# Shaping an antibody against a DUF2442 protein

The starting design is an antibody Fv whose heavy and light chains sit across the strands and neighbouring loops of a DUF2442 domain-containing protein from Bacteroidota. All structures and outcomes here are computed predictions, not measurements.

Target sequence: MNTLNKETDKKSNDSIDRLIFEQKLRIKTLHIDKDLDLLLLIFNNGNVLKVKLSDYPRLKEADNSQLLDWQLINGGVGIHWGSLDEDLSLKGFIKTSALNKMMRNLMGQDNDESFVV

Starting design: VH: DVQLQESGPSLVKPSQTLSLTCSVTGDTIKNKVWSWIRKFPGNRLEYMGYVFEPEYIFYNPSLKSRISITRDTSKNQYYLDLNSVTTEDTATYYCANLSLTYWGQGTLVTVSA VL: DIVLTQSPATLSVTPGNSVSLSCRASQSVIDLLHWYQQKSHESPRLLIKYVDTRASGIPSRFRGRGRGTRFRLSINSVETEDFGMYFCQQNLQPLDTFGGGTKLEIK

Folding the sequences together gives this model.
């Protein structure tokens, strides 16, 4: 059980917190493609975030049946994988994706659409 | 200003495939998620499914054996195919974005012998 | 599937009076509950998103409230343009579901 719920009523100047708690961005569903190293998050507003499975050690080592055994936490503020005992937060996905995009840009790699709101 | 417009036949015979096109203007369909919904006589609405990329789709479990939703980004169109239709598939069919904030005008499809 | 039950099925009202429409969910949808209006020969129009937030261009006489499994849409001082069908919709899970609708008609 995580503590994300204790923060839901707190007003925040953090732009990610405003996106999640004021604008109600939520994970509606996800798709997993292990061959493409892809975790694809579909948000309730129709925007999509593409994330590398390999950035998450327990997901990287999981088989397809373990990866498919997921459920959303609190309407999509996070994801729980029961077979892996793994919880990942929407805020965490956004922060990691923004950091990875920044690092790729600083190293001169190609742009991608890791975060779209 | 995103606009969606359904097109296709208004009459389909039982056991045939119902095929509809949604033409989207004012935005690209690329990198967005797009939906089909239908409304039966008697005003019951049913979400049919969505498509993002060819492999990343969702179908209503009640339709999963019969439904296919596909897209063509070069034409900025996405499509509904519903196989083996019966008179119970008579409905007004709508295309819409995932959040259901933009809807097409709807097209009535009658399934009749 | 999350079942949304709307009541009443039909609501007759004289213009100028106020009404309240009910939507009950078979399980909690948190605040991922939305309201649509559909007039004859038109597509559905979003009225209220996330229980209580009016969509752009929606008059203030439309108000929503509720949480979890019980939700209401209120229309203060009904105008003649308000007659038609009203649907609640949830998008908590990949499968969106709709209520059966409430027909708002002139008394």

Numbering runs sequentially along each chain. Heavy Val33, Tyr50, Phe52 and Tyr56 cover a hydrophobic patch formed by target Leu38, Leu40, Ile42 and Val48. Salt bridges join heavy Glu53 to target Lys50, light Asp31 to target Lys24, and light Asp96 to target Lys28.

## The strand face and its lysines

Problem: What comes of tryptophan in place of heavy Val33, aspartate in place of heavy Glu53 and tryptophan in place of light Asn91? The valine touches target Ile42, the glutamate pairs with target Lys50, and the asparagine grazes target Lys28 and Asn44.

Solution: These swaps are expected to hurt badly, so the starting design stays. No reliable binding arrangement emerges. Two bulky rings may crowd the interface, or the shorter acid may miss its lysine.

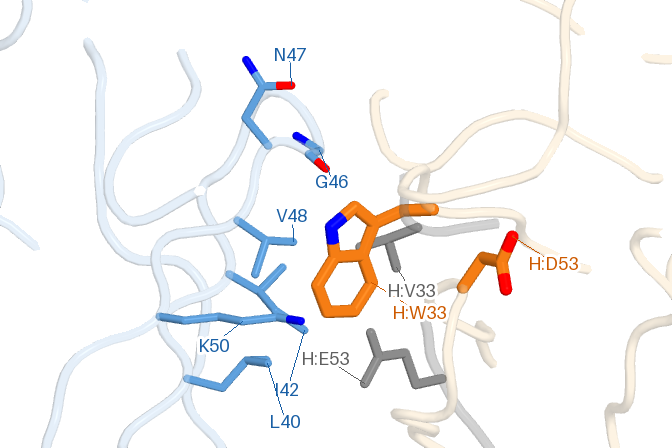
Tryptophan in place of heavy Val33 and aspartate in place of heavy Glu53, overlaid on the earlier pose, with old side chains gray, new ones orange and target residues, including Ile42 and Lys50, blue. Only one of the repeated predictions is pictured each time, with dashes for its possible hydrogen bonds; a bond that most other predictions lack is treated as absent in the text.

Problem: How does a design fare with serine in place of heavy Thr28, phenylalanine in place of light Leu32 and leucine in place of light Pro94? The threonine has no lasting contact, while light Leu32 rests against target Arg26 and the proline against target Thr29.

Solution: The combination is expected to hurt greatly and is dropped. The antibody sits differently, with the phenylalanine at target Lys50 and Lys101 and the new leucine at target Val48. The larger side chains may not fit the original site.

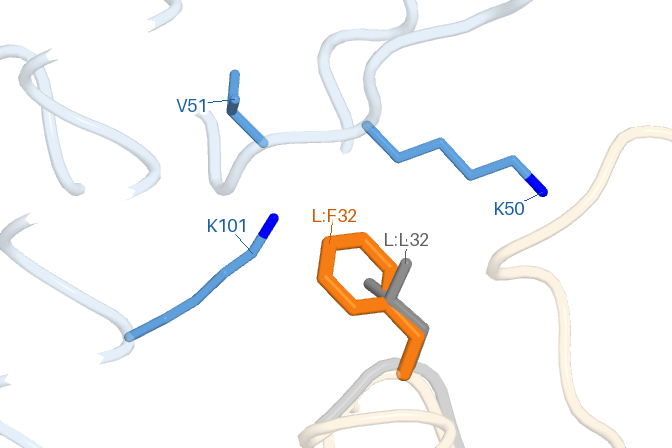
Phenylalanine in place of light Leu32 near target Lys50, Val51 and Lys101, with the old binder overlaid on the new pose.

Problem: What about glycine alone in place of light Asn91, which only brushes target Lys28 and Asn44?

Solution: This is expected to help, and it becomes the working design. The glycine backbone hydrogen-bonds to target Lys28, although light Leu92 loses touch with target Gly75. Removing the side chain probably lets the backbone approach the lysine, and a tight space would also fit the earlier result with tryptophan.

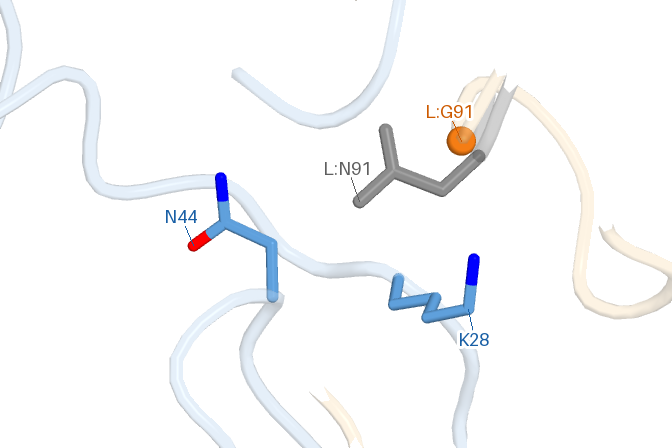
Glycine in place of light Asn91, beside target Lys28 and Asn44.

Problem: What follows from alanine in place of heavy Leu98, threonine in place of heavy Ser99 and tyrosine in place of light Asp31? The old residues meet target Gly46, Asn45 and Lys24, respectively.

Solution: The set is expected to hurt severely and is discarded. The antibody has no dependable placement. Lost leucine packing and a lost salt bridge are plausible causes, but the swaps cannot be separated.

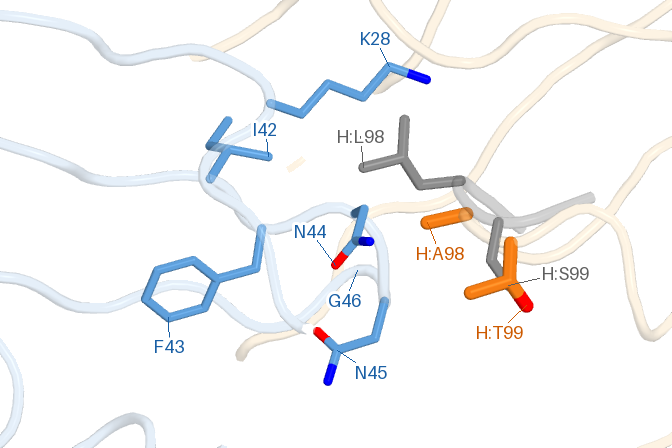
Alanine in place of heavy Leu98 and threonine in place of heavy Ser99, near target Lys28, Asn45 and Gly46.

Problem: Heavy Val33 and Tyr50 both touch target Ile42, and the tyrosine also contacts target Thr29 and hydrogen-bonds to target His31. What happens with isoleucine in place of the valine and arginine in place of the tyrosine?

Solution: The pair is expected to hurt a great deal, leaving the working design as it is. No convincing complex forms in the model. A flexible, charged arginine may be a poor substitute for a ring here, though the larger isoleucine could also contribute.

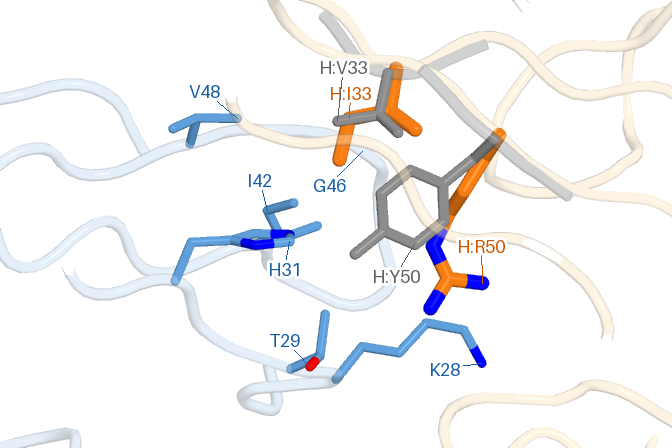
Arginine in place of heavy Tyr50 and isoleucine in place of heavy Val33, overlaid on the earlier pose near target Thr29, His31 and Ile42.

## The target's loops and nearby strands

Problem: What is the effect of glycine in place of heavy Asn31 and tyrosine in place of light Ile30? The asparagine skims target Gly46 and Val48, and the isoleucine lies against target Asn74.

Solution: Together they are expected to help, and both enter the working design. The tyrosine covers target Asn74 and Gly75, and light Leu92 regains target Gly75. The glycine makes no stable contact, and heavy Lys32 loses its hydrogen bond to target Asn47. Broader coverage of the loop may explain the gain, although neither swap is tested alone.

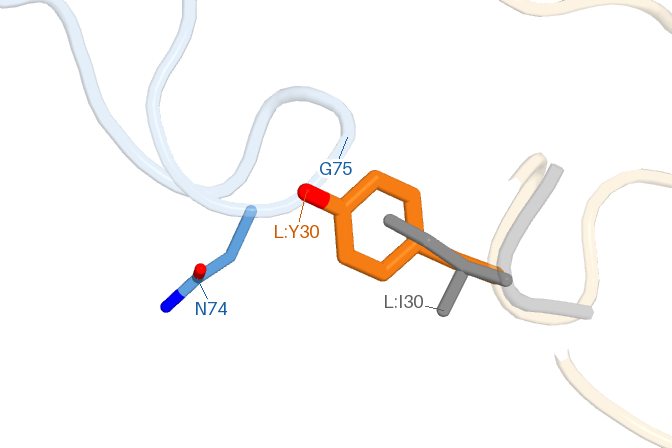
Tyrosine in place of light Ile30, beside target Asn74 and Gly75.

Problem: How about glutamine in place of heavy Glu53, glutamine in place of light Tyr30 and glutamate in place of light Asp96? The old acids pair with target Lys50 and Lys28, while the ring covers target Asn74 and Gly75.

Solution: These swaps are expected to hurt sharply and are not kept. The binding position becomes uncertain. Neutralising one acid, lengthening another and removing the ring may disturb too many supports at once.

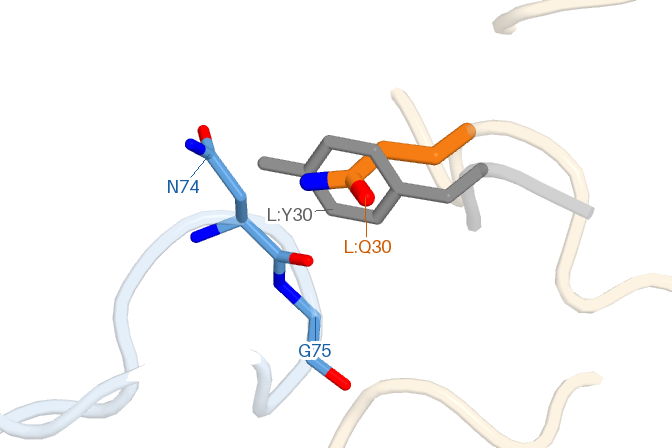
Glutamine in place of light Tyr30, with target Asn74 and Gly75.

Problem: Heavy Ser99 touches target Asn45, and light Asp31 and Asp96 pair with target Lys24 and Lys28. What if the design has arginine in place of heavy Ser99, serine in place of light Asp31 and isoleucine in place of light Asp96?

Solution: Expected to hurt heavily, the swaps are set aside. The antibody finds no well-defined seat. Removing two acids while adding a positive charge probably suits this lysine-rich surface poorly.

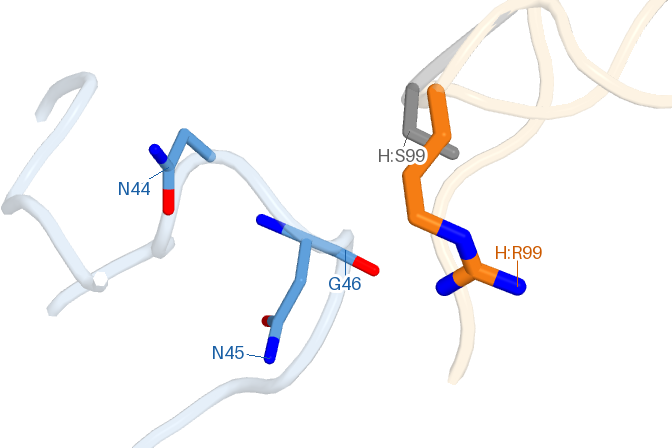
Arginine in place of heavy Ser99, overlaid on the earlier pose near target Asn44, Asn45 and Gly46.

Problem: What does leucine do in place of heavy Ile57, which grazes target His31?

Solution: Little change is expected, and the working design keeps isoleucine. Leucine makes the same glancing contact, as seems reasonable for a similar side chain at the rim.

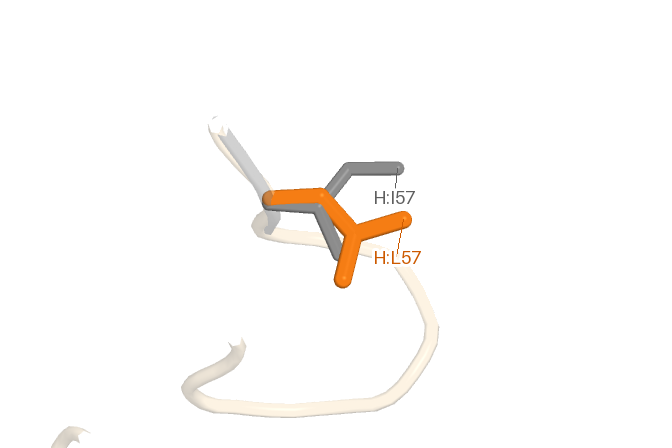
Leucine in place of heavy Ile57, with no target residue near enough to show.

Problem: What comes of glutamine in place of heavy Tyr56 and threonine in place of light Tyr50? The heavy tyrosine contacts target His31, Leu38 and Leu40 and hydrogen-bonds to target Asp33. The light one leans on target Lys24 and hydrogen-bonds to target Asn44.

Solution: The predicted effect is about neutral, so neither is adopted. Glutamine retains only target His31 and Leu40, while threonine touches target Lys24 and bonds to it through the backbone. Light Asp52 takes over that lysine's salt bridge from light Asp31. Light Gln93 trades its backbone bond to target Lys28 for contact with target Trp70 and Leu72, and light Leu92 leaves target Gly75. Gains and losses apparently balance.

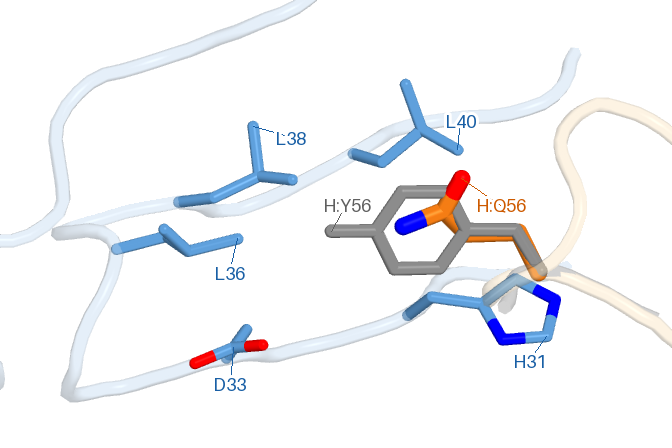
Glutamine in place of heavy Tyr56, near target His31, Asp33, Leu38 and Leu40.

Problem: Light Tyr30 lies over target Asn74 and Gly75. How does phenylalanine fare in its place?

Solution: This swap is expected to hurt greatly, so tyrosine stays. The antibody shifts, and the new ring has no lasting target contact. The hydroxyl may help a ring settle on this polar loop, but the contacts do not explain so large a loss: the tyrosine shows no hydrogen bond to the target, and the original isoleucine reaches the loop without a hydroxyl.

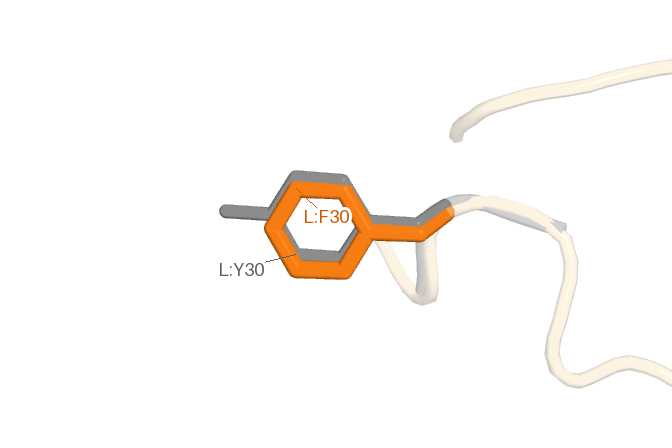
Phenylalanine in place of light Tyr30, with the old binder overlaid on the new pose and no target residue near enough to show.

## The hydrophobic patch and the charged rim

Problem: What happens with arginine in place of heavy Glu55, leucine in place of heavy Ile57 and alanine in place of heavy Ser99? The glutamate has no regular partner, the isoleucine brushes target His31, and the serine touches target Asn45.

Solution: The trio is expected to help and joins the working design. Arginine forms a salt bridge with target Asp33, against which heavy Tyr56 now also rests. Leucine and alanine keep their predecessors' contacts. Since leucine alone changes little, the new charge pairing is a likely cause, though alanine may share the credit.

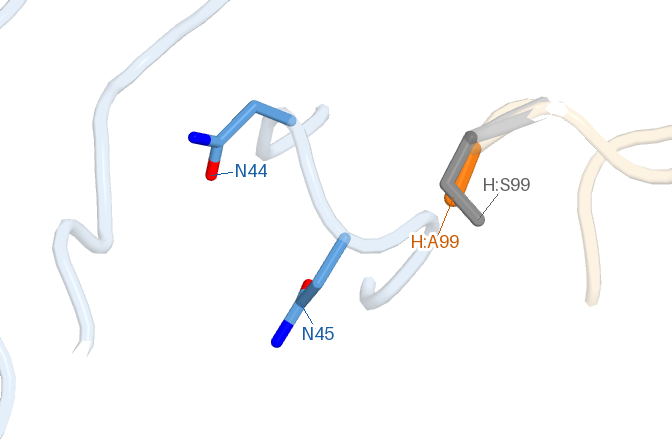
Alanine in place of heavy Ser99, beside target Asn44 and Asn45.

Problem: What about glutamate in place of light Asp31, which lies against target Lys24 and forms a salt bridge with it?

Solution: It is expected neither to help nor to hurt, and aspartate remains. Both interactions persist, suggesting that the flexible lysine accommodates either length of acid.

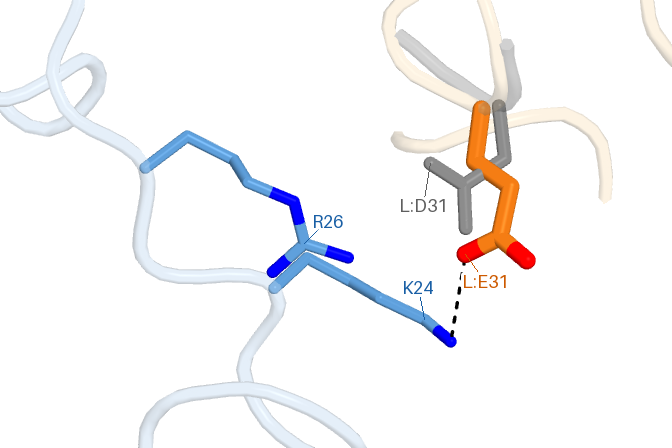
Glutamate in place of light Asp31, near target Lys24 and Arg26.

Problem: What follows from leucine in place of heavy Phe52 and aspartate in place of heavy Thr101? The ring touches target Leu40, Val48 and Lys50, while the threonine has no consistent contact.

Solution: The design is predicted to perform about the same and is not carried forward. Leucine keeps target Leu40 and Val48 but loses target Lys50, and the aspartate finds no partner. A smaller hydrophobic side chain may be enough here.

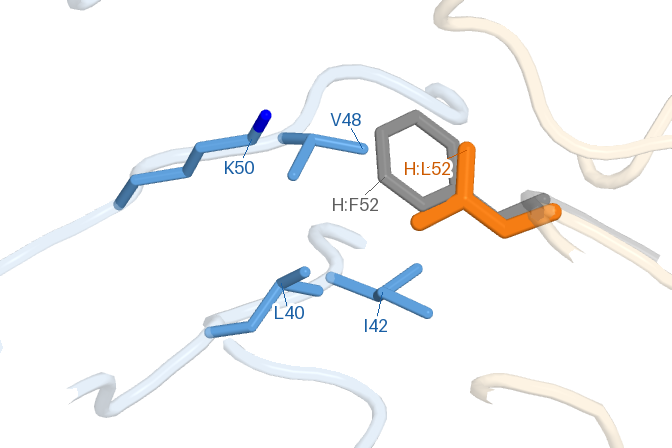
Leucine in place of heavy Phe52, among target Leu40, Ile42, Val48 and Lys50.

Problem: Light Tyr50 contacts target Lys24 and hydrogen-bonds to target Asn44. What does glutamine do in its place?

Solution: No real difference is expected, so tyrosine is retained. Glutamine keeps both partners and adds backbone-mediated hydrogen bonds with target Lys24. Light Asp52 pairs with that lysine as light Asp31 switches to target Arg26, and light Leu92 loses target Gly75. This polar region seems to allow several comparable arrangements.

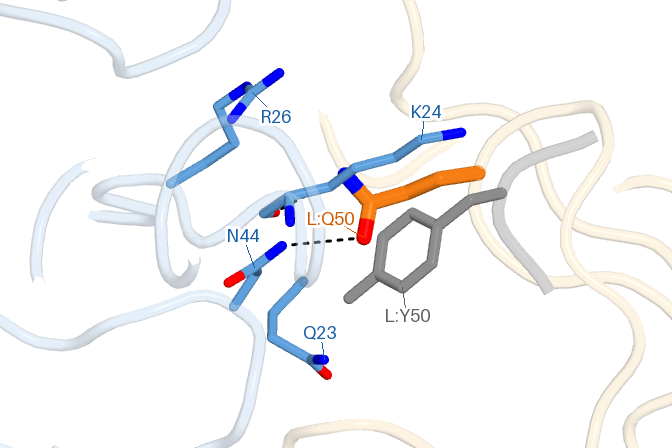
Glutamine in place of light Tyr50, near target Gln23, Lys24, Arg26 and Asn44.

Problem: How does leucine in place of heavy Phe52 combine with glutamate in place of light Leu32? The ring meets target Leu40, Val48 and Lys50, and light Leu32 rests against target Arg26.

Solution: The pair is expected to hurt and is left out. The new leucine again keeps target Leu40 and Val48. Glutamate touches and hydrogen-bonds to target Asn44, while target Arg26 pairs with light Asp31. The heavy swap also appears in a neutral design, so suspicion falls on the glutamate, perhaps through lost packing along the arginine, though it is not tested alone.

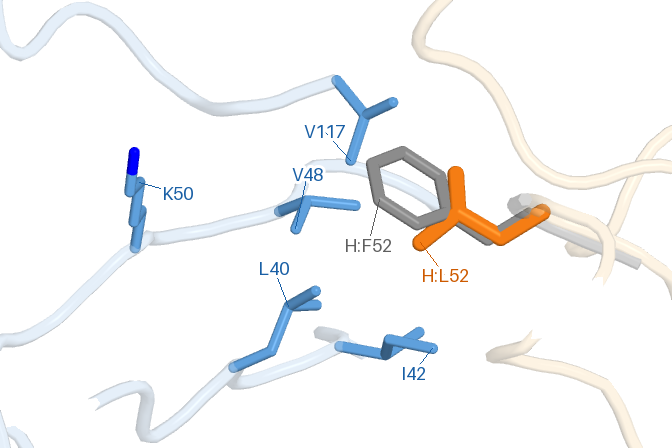
Leucine in place of heavy Phe52, near target Leu40, Val48, Lys50 and Val117.

## The whole interface

The best design carries heavy Gly31, Arg55, Leu57 and Ala99 with light Tyr30 and Gly91. Together these swaps are expected to help greatly relative to the start, and the interface is modelled with confidence.

Final design: VH: DVQLQESGPSLVKPSQTLSLTCSVTGDTIKGKVWSWIRKFPGNRLEYMGYVFEPRYLFYNPSLKSRISITRDTSKNQYYLDLNSVTTEDTATYYCANLALTYWGQGTLVTVSA VL: DIVLTQSPATLSVTPGNSVSLSCRASQSVYDLLHWYQQKSHESPRLLIKYVDTRASGIPSRFRGRGRGTRFRLSINSVETEDFGMYFCQQGLQPLDTFGGGTKLEIK

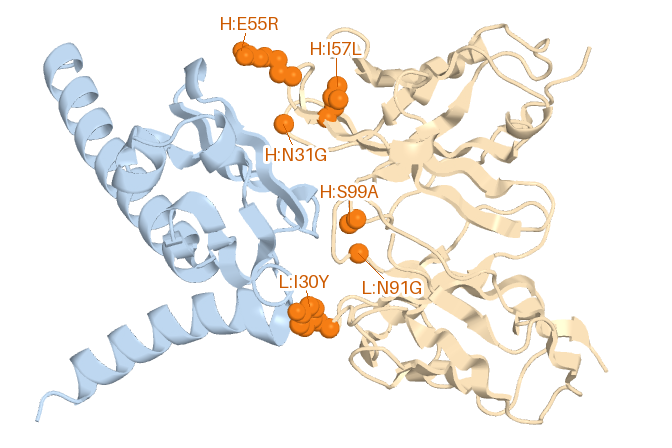
The final complex, with the target pale blue, the binder pale orange and side chains that differ from the start as orange spheres.

The predictions favor hydrophobic cover for target Leu40, Ile42 and Val48, supplied by heavy Val33, Tyr50, Phe52 and Tyr56, with heavy Leu98 against target Lys28 and Gly46. Around this they favor complementary charges: acids at heavy 53, light 31 and light 96 for the target's lysines, and probably arginine at heavy 55 for target Asp33. The clearest single preferences are glycine at light 91, whose backbone reaches target Lys28, and tyrosine over phenylalanine at light 30. A small residue at heavy 99 and leucine at light 32 also appear suitable, while heavy 52, 56 and 57 and light 50 allow some variety.

The predictions disfavor combinations that add bulk at heavy 33 or light 91, put arginine at heavy 50 or 99, or remove the acids facing the lysines, although those warnings rest on swaps made together.